The target is a STAS/SEC14 domain-containing protein from Halobacteria.

Target sequence: MAETERKPESQRAEQEWSLYVEDGVVIAEFPEGMPTERSEFEKVNQRFETLASRPDVHAHLSWLKMDKALSKDVFEKAQEAAKMGLEYDITKWVMVSDGIKNMALRSKISDISGVETNTANTFSEGMEWAQR

Starting minibinder sequence: SPLSPEEVKAVNDRIYVDIAMYGGGLENDPEFLAEIQRVRRAVAEEGDVAAAERFFRRLKERAEQ

Modelled complex:
Amino acid sequence: MAETERKPESQRAEQEWSLYVEDGVVIAEFPEGMPTERSEFEKVNQRFETLASRPDVHAHLSWLKMDKALSKDVFEKAQEAAKMGLEYDITKWVMVSDGIKNMALRSKISDISGVETNTANTFSEGMEWAQR
Amino acid sequence: SPLSPEEVKAVNDRIYVDIAMYGGGLENDPEFLAEIQRVRRAVAEEGDVAAAERFFRRLKERAEQ
């Protein structure tokens, strides 16, 4: 019965994060109204590790559509994910947003040795870079 | 400029992080973006760290209102 008990699906405008693989890239989609507590990003990082362990994945795209401020915990969890992703050969990280969040997150990830980083303003531009 | 490239980068990185933490709702405001560029230029061209500190203070005060 535990597996049938779910949070209400994002009835309020698809407000749950999702992670999936497309064209060798682990994509993390962070929608506008998502919960942003530390424990939520712990779940994000668990899902990220599962997908990162696939042998056909070498890049990550963070699609930052949230409108809430990025807490210190979000920055810390992103750095943890990038360090762990290196153990799975995830060496490219692109942050996508239509505002300044992509540059803010990149500034924290770019300090990690072995990770090549970029920013983009659109999903398509980010995916192009991630696949190079 | 009296600041090294590394010092300029550190100040610029802090500007972006503080905007992401405290600048909610302003990220696409043209006047806010113009203010950011003026501060970044003052740091890079004049080494004006005090301009950056005033910006951080104003941003945090705004967020607390």

All structures and binding outcomes here are computational predictions, and none has been measured.

Q: How does I36R stack up against the starting design, our first baseline?

A: It falls behind in predicted binding, so I36 stays. This isoleucine sits in the binder's second helix and has no steady contact with the target. With arginine there, the complex cannot be modelled with confidence. A charge may be unwelcome at this hydrophobic position, but there is no lost I36 contact to explain the result.

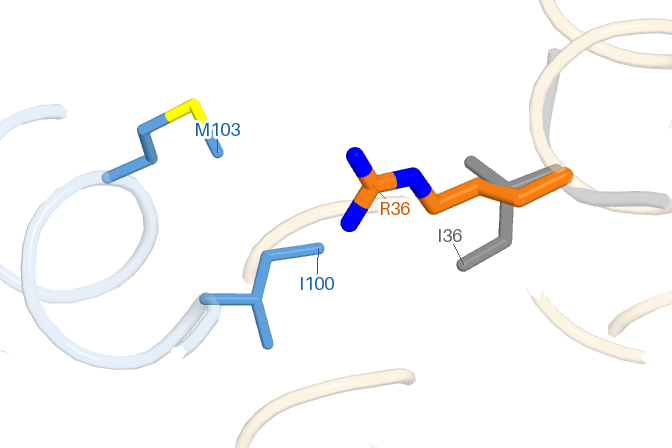
I36R laid onto the earlier design's pose, with the old side chain gray, the new one orange and target residues I100 and M103 blue. In every panel, a dashed line is a polar contact in that particular model; only those that persist from model to model count as bonds in the text.

Q: Would you say D13K hurts or helps binding?

A: It is predicted to hurt, and the baseline stands. D13, in the binder's first helix, rests against target S107, whereas the lysine variant has no reliable placement on the target. The replacement both reverses the charge and lengthens the side chain, and either change could be responsible.

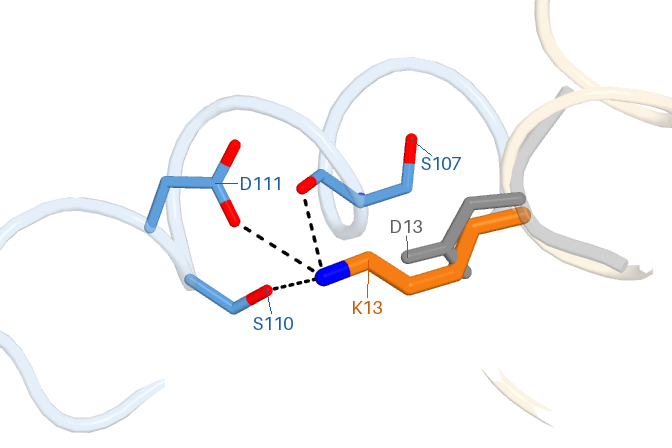
D13K with target residues S107, S110 and D111.

Q: Does I19Y improve complementarity at the interface?

A: No, predicted binding worsens, and we keep I19. From the binder's first helix, this isoleucine makes a hydrophobic contact with target I100. Tyrosine leaves the binding arrangement uncertain, perhaps because a broad ring with a polar tip fits against I100 less well than a compact aliphatic group.

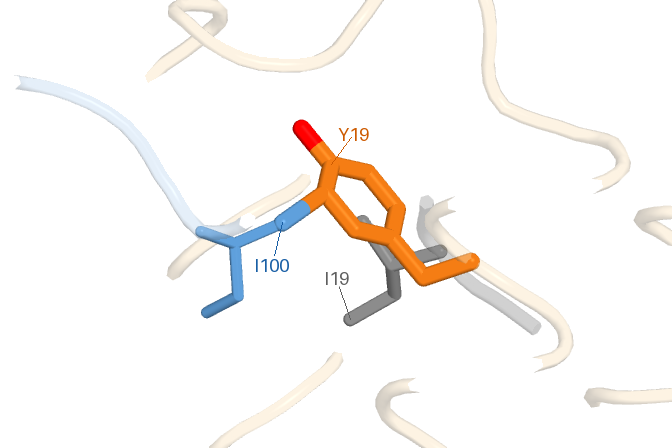
I19Y beside target residue I100.

Q: How does E27M compare with the baseline?

A: It comes out behind in the prediction and is dropped. E27, in the loop between the binder's helices, lies against target I100 and forms a salt bridge with target K101. No dependable complex emerges with methionine. It could offer I100 a hydrophobic surface, but it cannot pair with lysine's positive charge, which suggests that the acid matters.

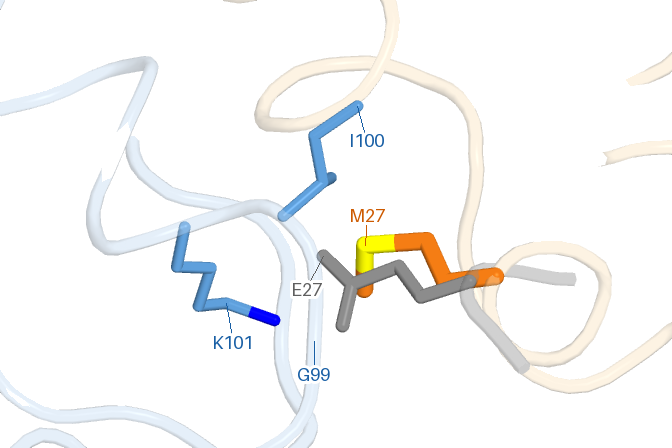
E27M laid onto the earlier design's pose, with target residues G99, I100 and K101.

Q: Does A20V help binding or hurt it?

A: Neither: predicted binding is about the same, so A20 remains. In the binder's first helix, alanine touches target L70, and their backbones share a hydrogen bond. Valine keeps both interactions and also reaches target F75, I100, K101 and A104. There seems to be room for a slightly larger side chain, but more contacts need not mean a better design.

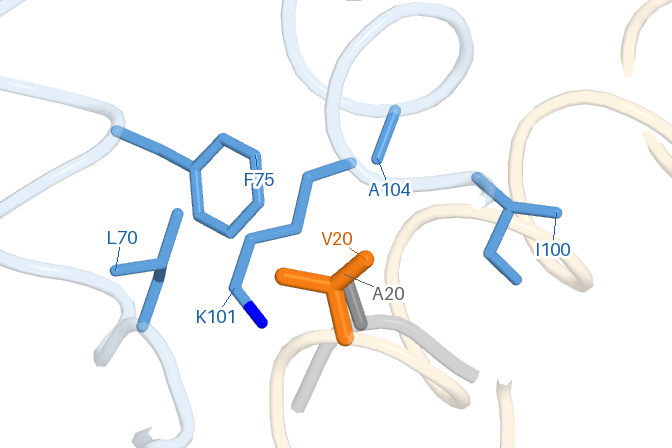
A20V among target residues L70, F75, I100, K101 and A104.

Q: Does M21L make a better fit with the target?

A: No, modelled binding weakens, and M21 is retained. This methionine in the binder's first helix leans on the ring of target F75, while the leucine variant cannot be placed with any certainty. Both residues are hydrophobic, so shape is a likely cause: a flexible, unbranched chain may settle against the ring where a forked one cannot.

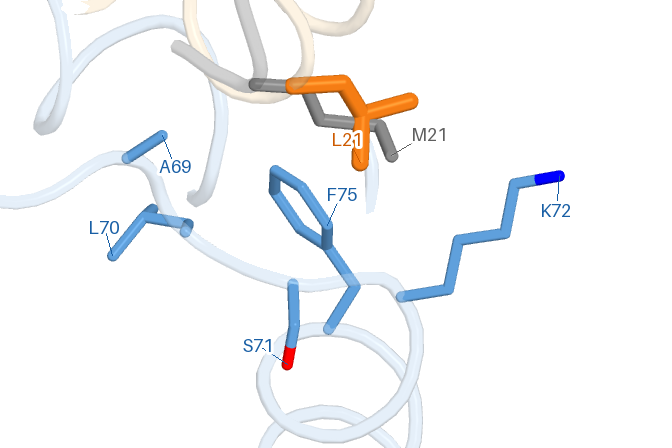
M21L with target residues A69, L70, S71, K72 and F75.

Q: Where does V17L stand against the baseline?

A: Behind it on computed binding, so we stay with valine. V17, in the binder's first helix, contacts target F75 and K108. With leucine, the prediction settles on no convincing arrangement. Leucine branches one carbon farther from the backbone, which may put its bulk where the target has little room.

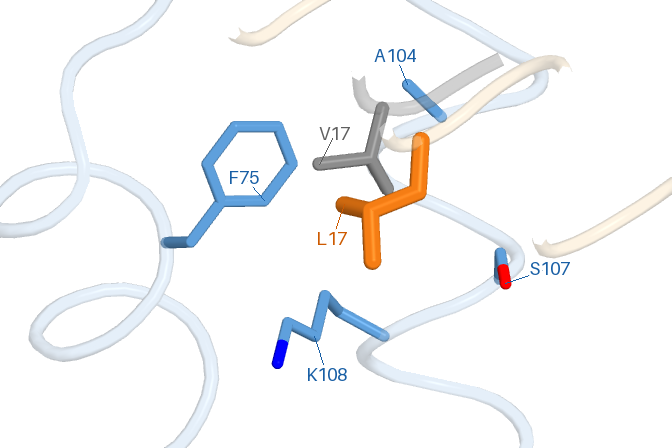
V17L with target residues F75, A104, S107 and K108.

Q: Is E46G a help or a hindrance to binding?

A: Neither, according to the prediction, and the baseline keeps E46. Position 46 lies in the binder's second helix, and neither glutamate nor glycine has a lasting contact with the target. Glycine generally destabilizes helices, but no such cost shows in this comparison.

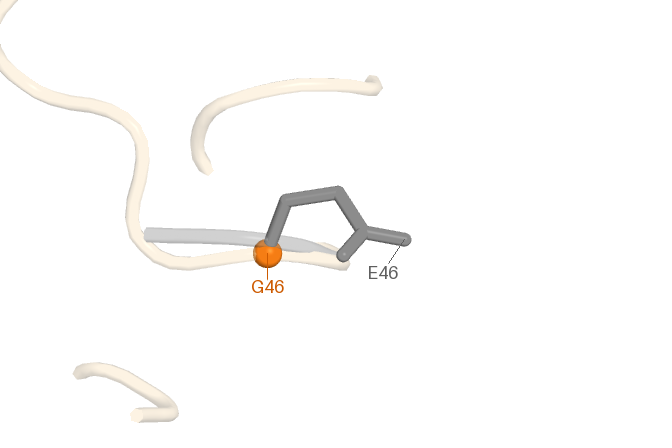
E46G, with no target residue close enough to be drawn.

Q: Does G24E make the two surfaces more complementary?

A: Yes, predicted binding improves greatly, and this variant becomes the baseline. G24, in the binder's loop, has no steady partner on the target. Glutamate lies against target K68 and A69 and forms a hydrogen bond to the A69 backbone. The gain plausibly comes from fastening the binder's loop to a target loop, with a negative charge that suits the neighboring lysine.

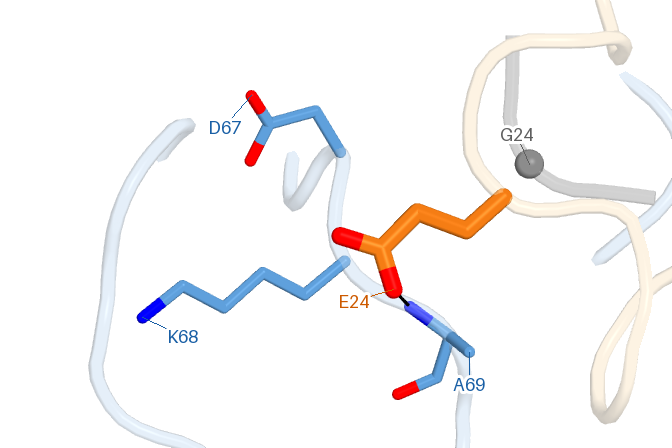
G24E with target residues D67, K68 and A69.

Q: How does V17I measure up to this baseline?

A: It is roughly level in predicted binding and is not carried forward. Binder V17 now touches target F75, A104 and K108. Isoleucine keeps these and adds target S107, to which binder D13 also gains a hydrogen bond. Like valine, isoleucine branches right next to the backbone, which may explain why it is tolerated where leucine, on the earlier baseline, is not.

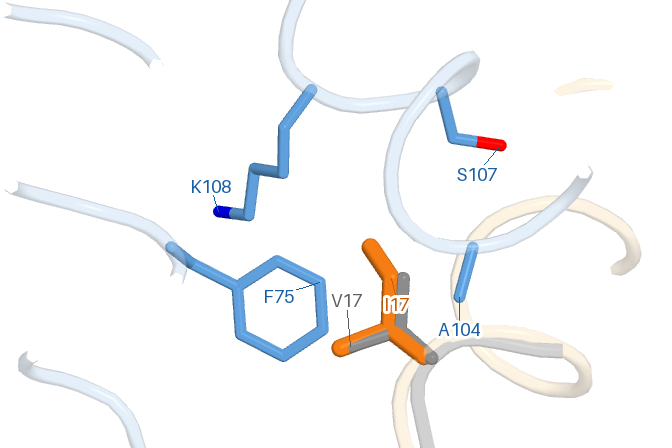
V17I with target residues F75, A104, S107 and K108.

Q: Would you expect E24K to hurt or help?

A: It hurts predicted binding badly, so E24 stays. The binder's loop glutamate contacts target K68 and A69 and bonds to the A69 backbone, but the lysine variant yields no trustworthy model of the complex. Lysine's charged tip cannot accept a hydrogen bond as glutamate's can, and it may be repelled by target K68.

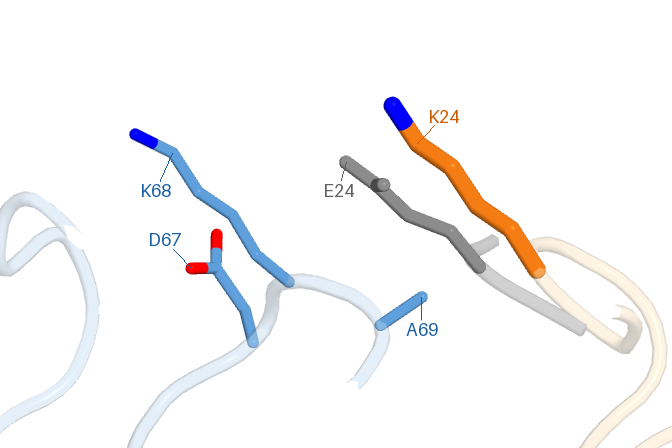
E24K with target residues D67, K68 and A69.

Q: Does E24W improve the fit at the interface?

A: No, computed binding is far worse, and the baseline is unchanged. With tryptophan in the binder's loop, it is unclear how the proteins would meet, so we cannot say what replaces glutamate's contacts with target K68 and A69. A large neutral ring appears to be a poor substitute for the acidic group.

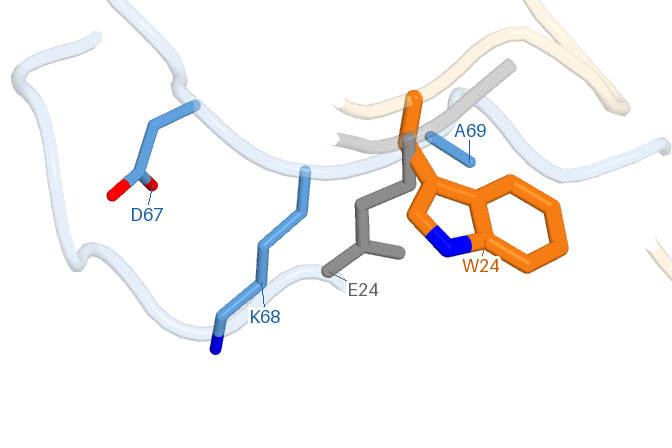
E24W with target residues D67, K68 and A69.

Q: How does N28K stack up against the baseline?

A: It moves ahead in predicted binding, and K28 joins E24 in the new baseline. N28, in the binder's loop, makes no consistent contact, whereas lysine reaches target D98 and forms a salt bridge. Elsewhere, binder A20 loses its packing against target L70 but keeps the backbone hydrogen bond. The new charge pair, made possible by a longer and positive side chain, probably outweighs that loss.

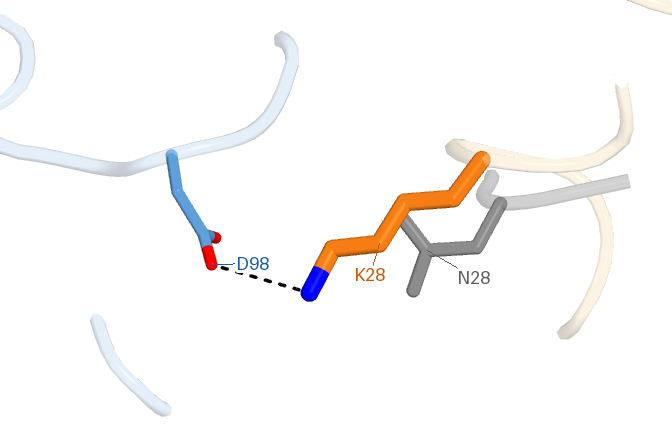
N28K beside target residue D98.

Q: Does E27D hurt or help the binder's hold on the target?

A: It is expected to hurt, so E27 is kept. Glutamate in the binder's loop rests on target I100 and pairs with target K101, while aspartate only grazes them. The charge is the same, but the chain is one carbon shorter. Taken with E27M, this suggests that the position needs both a negative charge and the reach to deliver it.

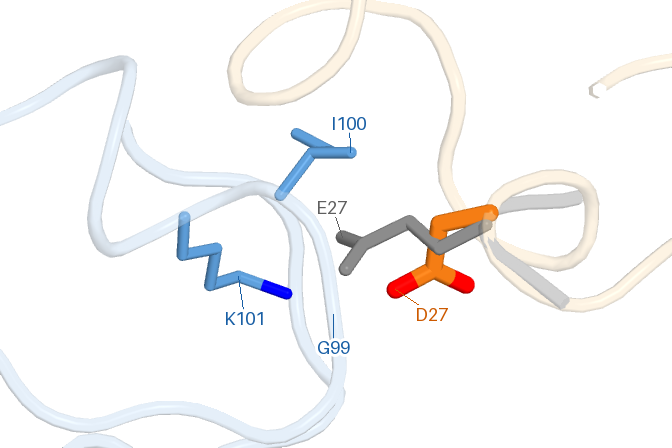
E27D with target residues G99, I100 and K101.

Q: With K28 now in the binder, does E24W improve complementarity?

A: No, predicted binding again worsens sharply, and glutamate stays. This time we can inspect the contacts. Tryptophan touches target D67, K68, A69 and K101, and its hydrogen bond goes to the backbone of D67 instead of A69. Binder A20 also regains its packing against target L70. The wider contact apparently cannot make up for losing glutamate's charge and its bond to A69.

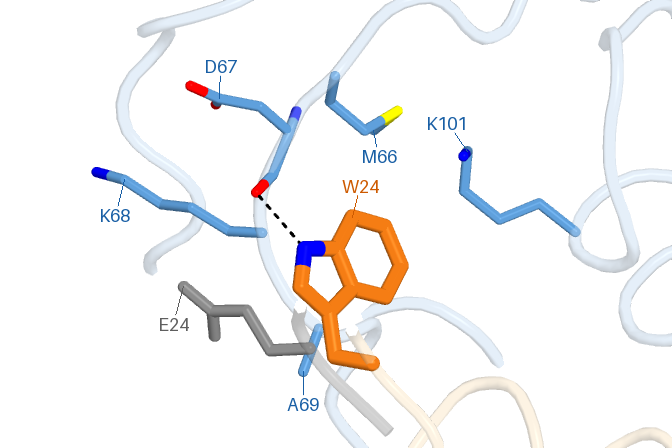
E24W with target residues M66, D67, K68, A69 and K101.

Q: How does I36M fare against the baseline?

A: It comes out ahead in modelled binding and is carried forward with E24 and K28. In the binder's second helix, isoleucine has no steady target contact, but methionine reaches target I100. Binder E27 also gains a hydrogen bond to the I100 backbone. Arginine is long too, yet does worse here, so the benefit likely comes from combining reach with hydrophobic character.

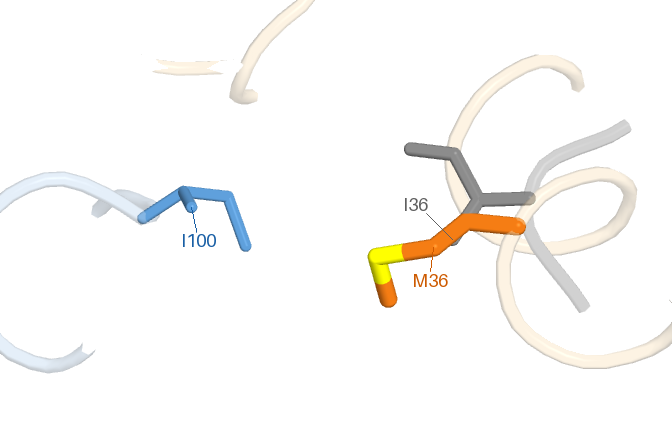
I36M beside target residue I100.

Q: Can you say whether Y16I helps or hurts?

A: It hurts in the prediction, and Y16 remains. From the binder's first helix, tyrosine spans target I100, M103 and A104. Isoleucine keeps M103 and A104 but misses I100, and binder M36 loses its contact with I100 as well. The ring may both cover this hydrophobic patch and help hold the surrounding side chains together.

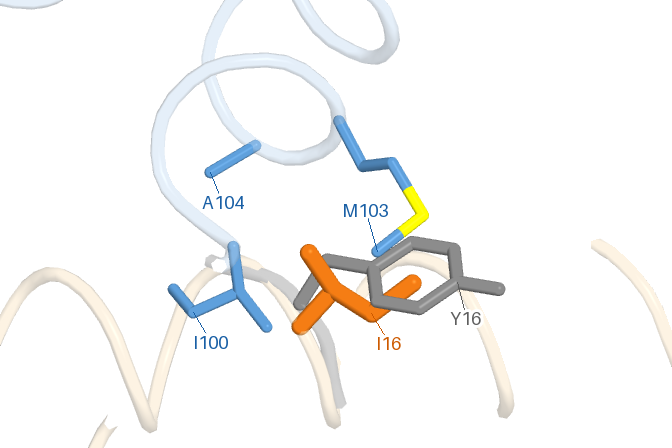
Y16I with target residues I100, M103 and A104.

Q: Does E24H give a better match to the target's surface?

A: No, predicted binding worsens, and the baseline holds. In the binder's loop, E24 now touches target K68 and bonds to the backbone of target A69. Histidine instead contacts target D67 and bonds to its backbone, while binder E27 loses its hydrogen bond to target I100. As with tryptophan, a bond to D67 seems not to replace what the acid provides.

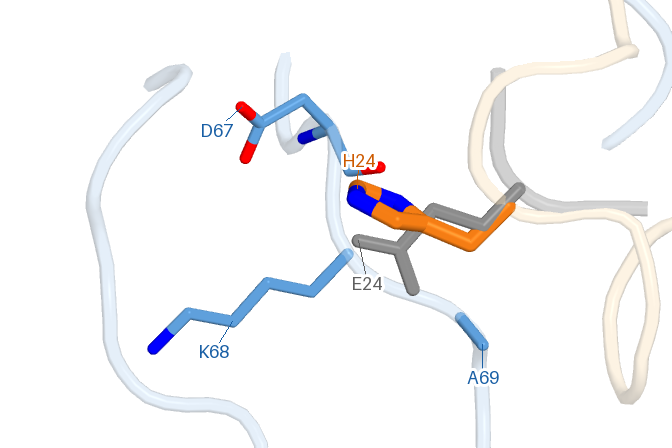
E24H with target residues D67, K68 and A69.

Q: Where does A20Y land relative to the baseline?

A: Far behind in predicted binding, so alanine is retained. A20, in the binder's first helix, lies close enough to target L70 for their backbones to share a hydrogen bond. The tyrosine variant finds no credible position on the target. Since valine is tolerated, the likely trouble is a ring too large for so close an approach.

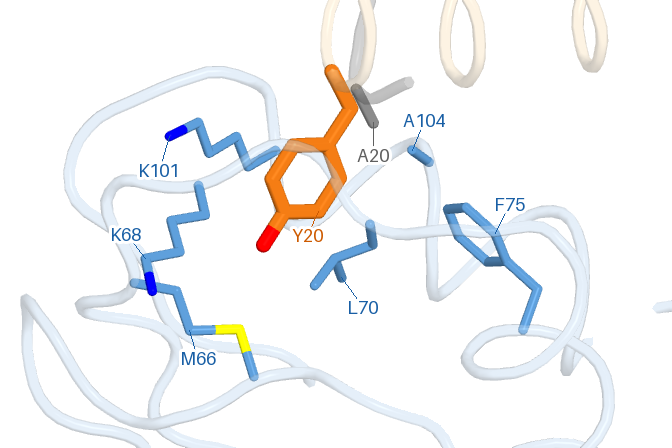
A20Y among target residues M66, K68, L70, F75, K101 and A104.

The best design overall carries G24E, N28K and I36M. It is predicted to bind far better than the start, and its interface is modelled with confidence.

Final sequence: SPLSPEEVKAVNDRIYVDIAMYGEGLEKDPEFLAEMQRVRRAVAEEGDVAAAERFFRRLKERAEQ

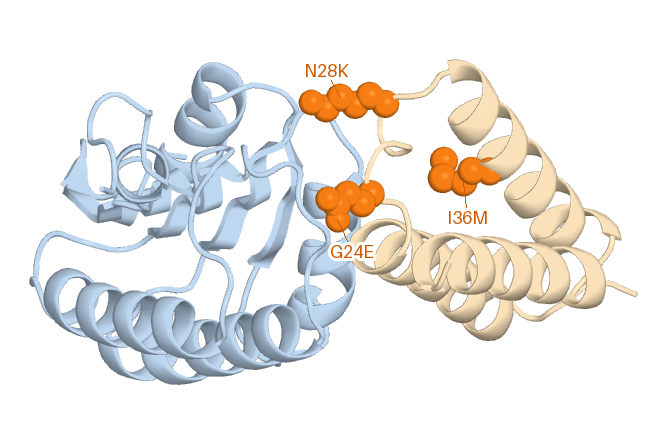
The whole final complex, with the target pale blue, the binder pale orange and the side chains that differ from the start as orange spheres.

What, then, does this target want from a binder? The predictions favor a first helix with closely fitted, mostly hydrophobic side chains. Aromatic Y16 covers target I100, M103 and A104, valine or isoleucine at binder position 17 meets target F75, A104 and K108, and flexible M21 lies against target K72 and F75. A small residue at binder position 20 allows the backbone bond to target L70, and at position 13 aspartate is preferred to lysine beside target S107. Binder I19, with L33 and M36 from the second helix, adds hydrophobic contact around target I100.

In the binder's loop, the predictions favor long side chains with charges opposite to their partners. E24 sits by target K68 and bonds to the backbone of target A69, E27 pairs with target K101, and K28 pairs with target D98.

They disfavor replacing either of those glutamates with the residues tried, even aspartate at 27. They also count against tyrosine at binder positions 19 and 20, leucine at 17 and 21, isoleucine at 16, and a positive charge at 13 or 36. Across these variants, suitable shape, reach and charge are a better guide to predicted binding than how much of the target a side chain touches.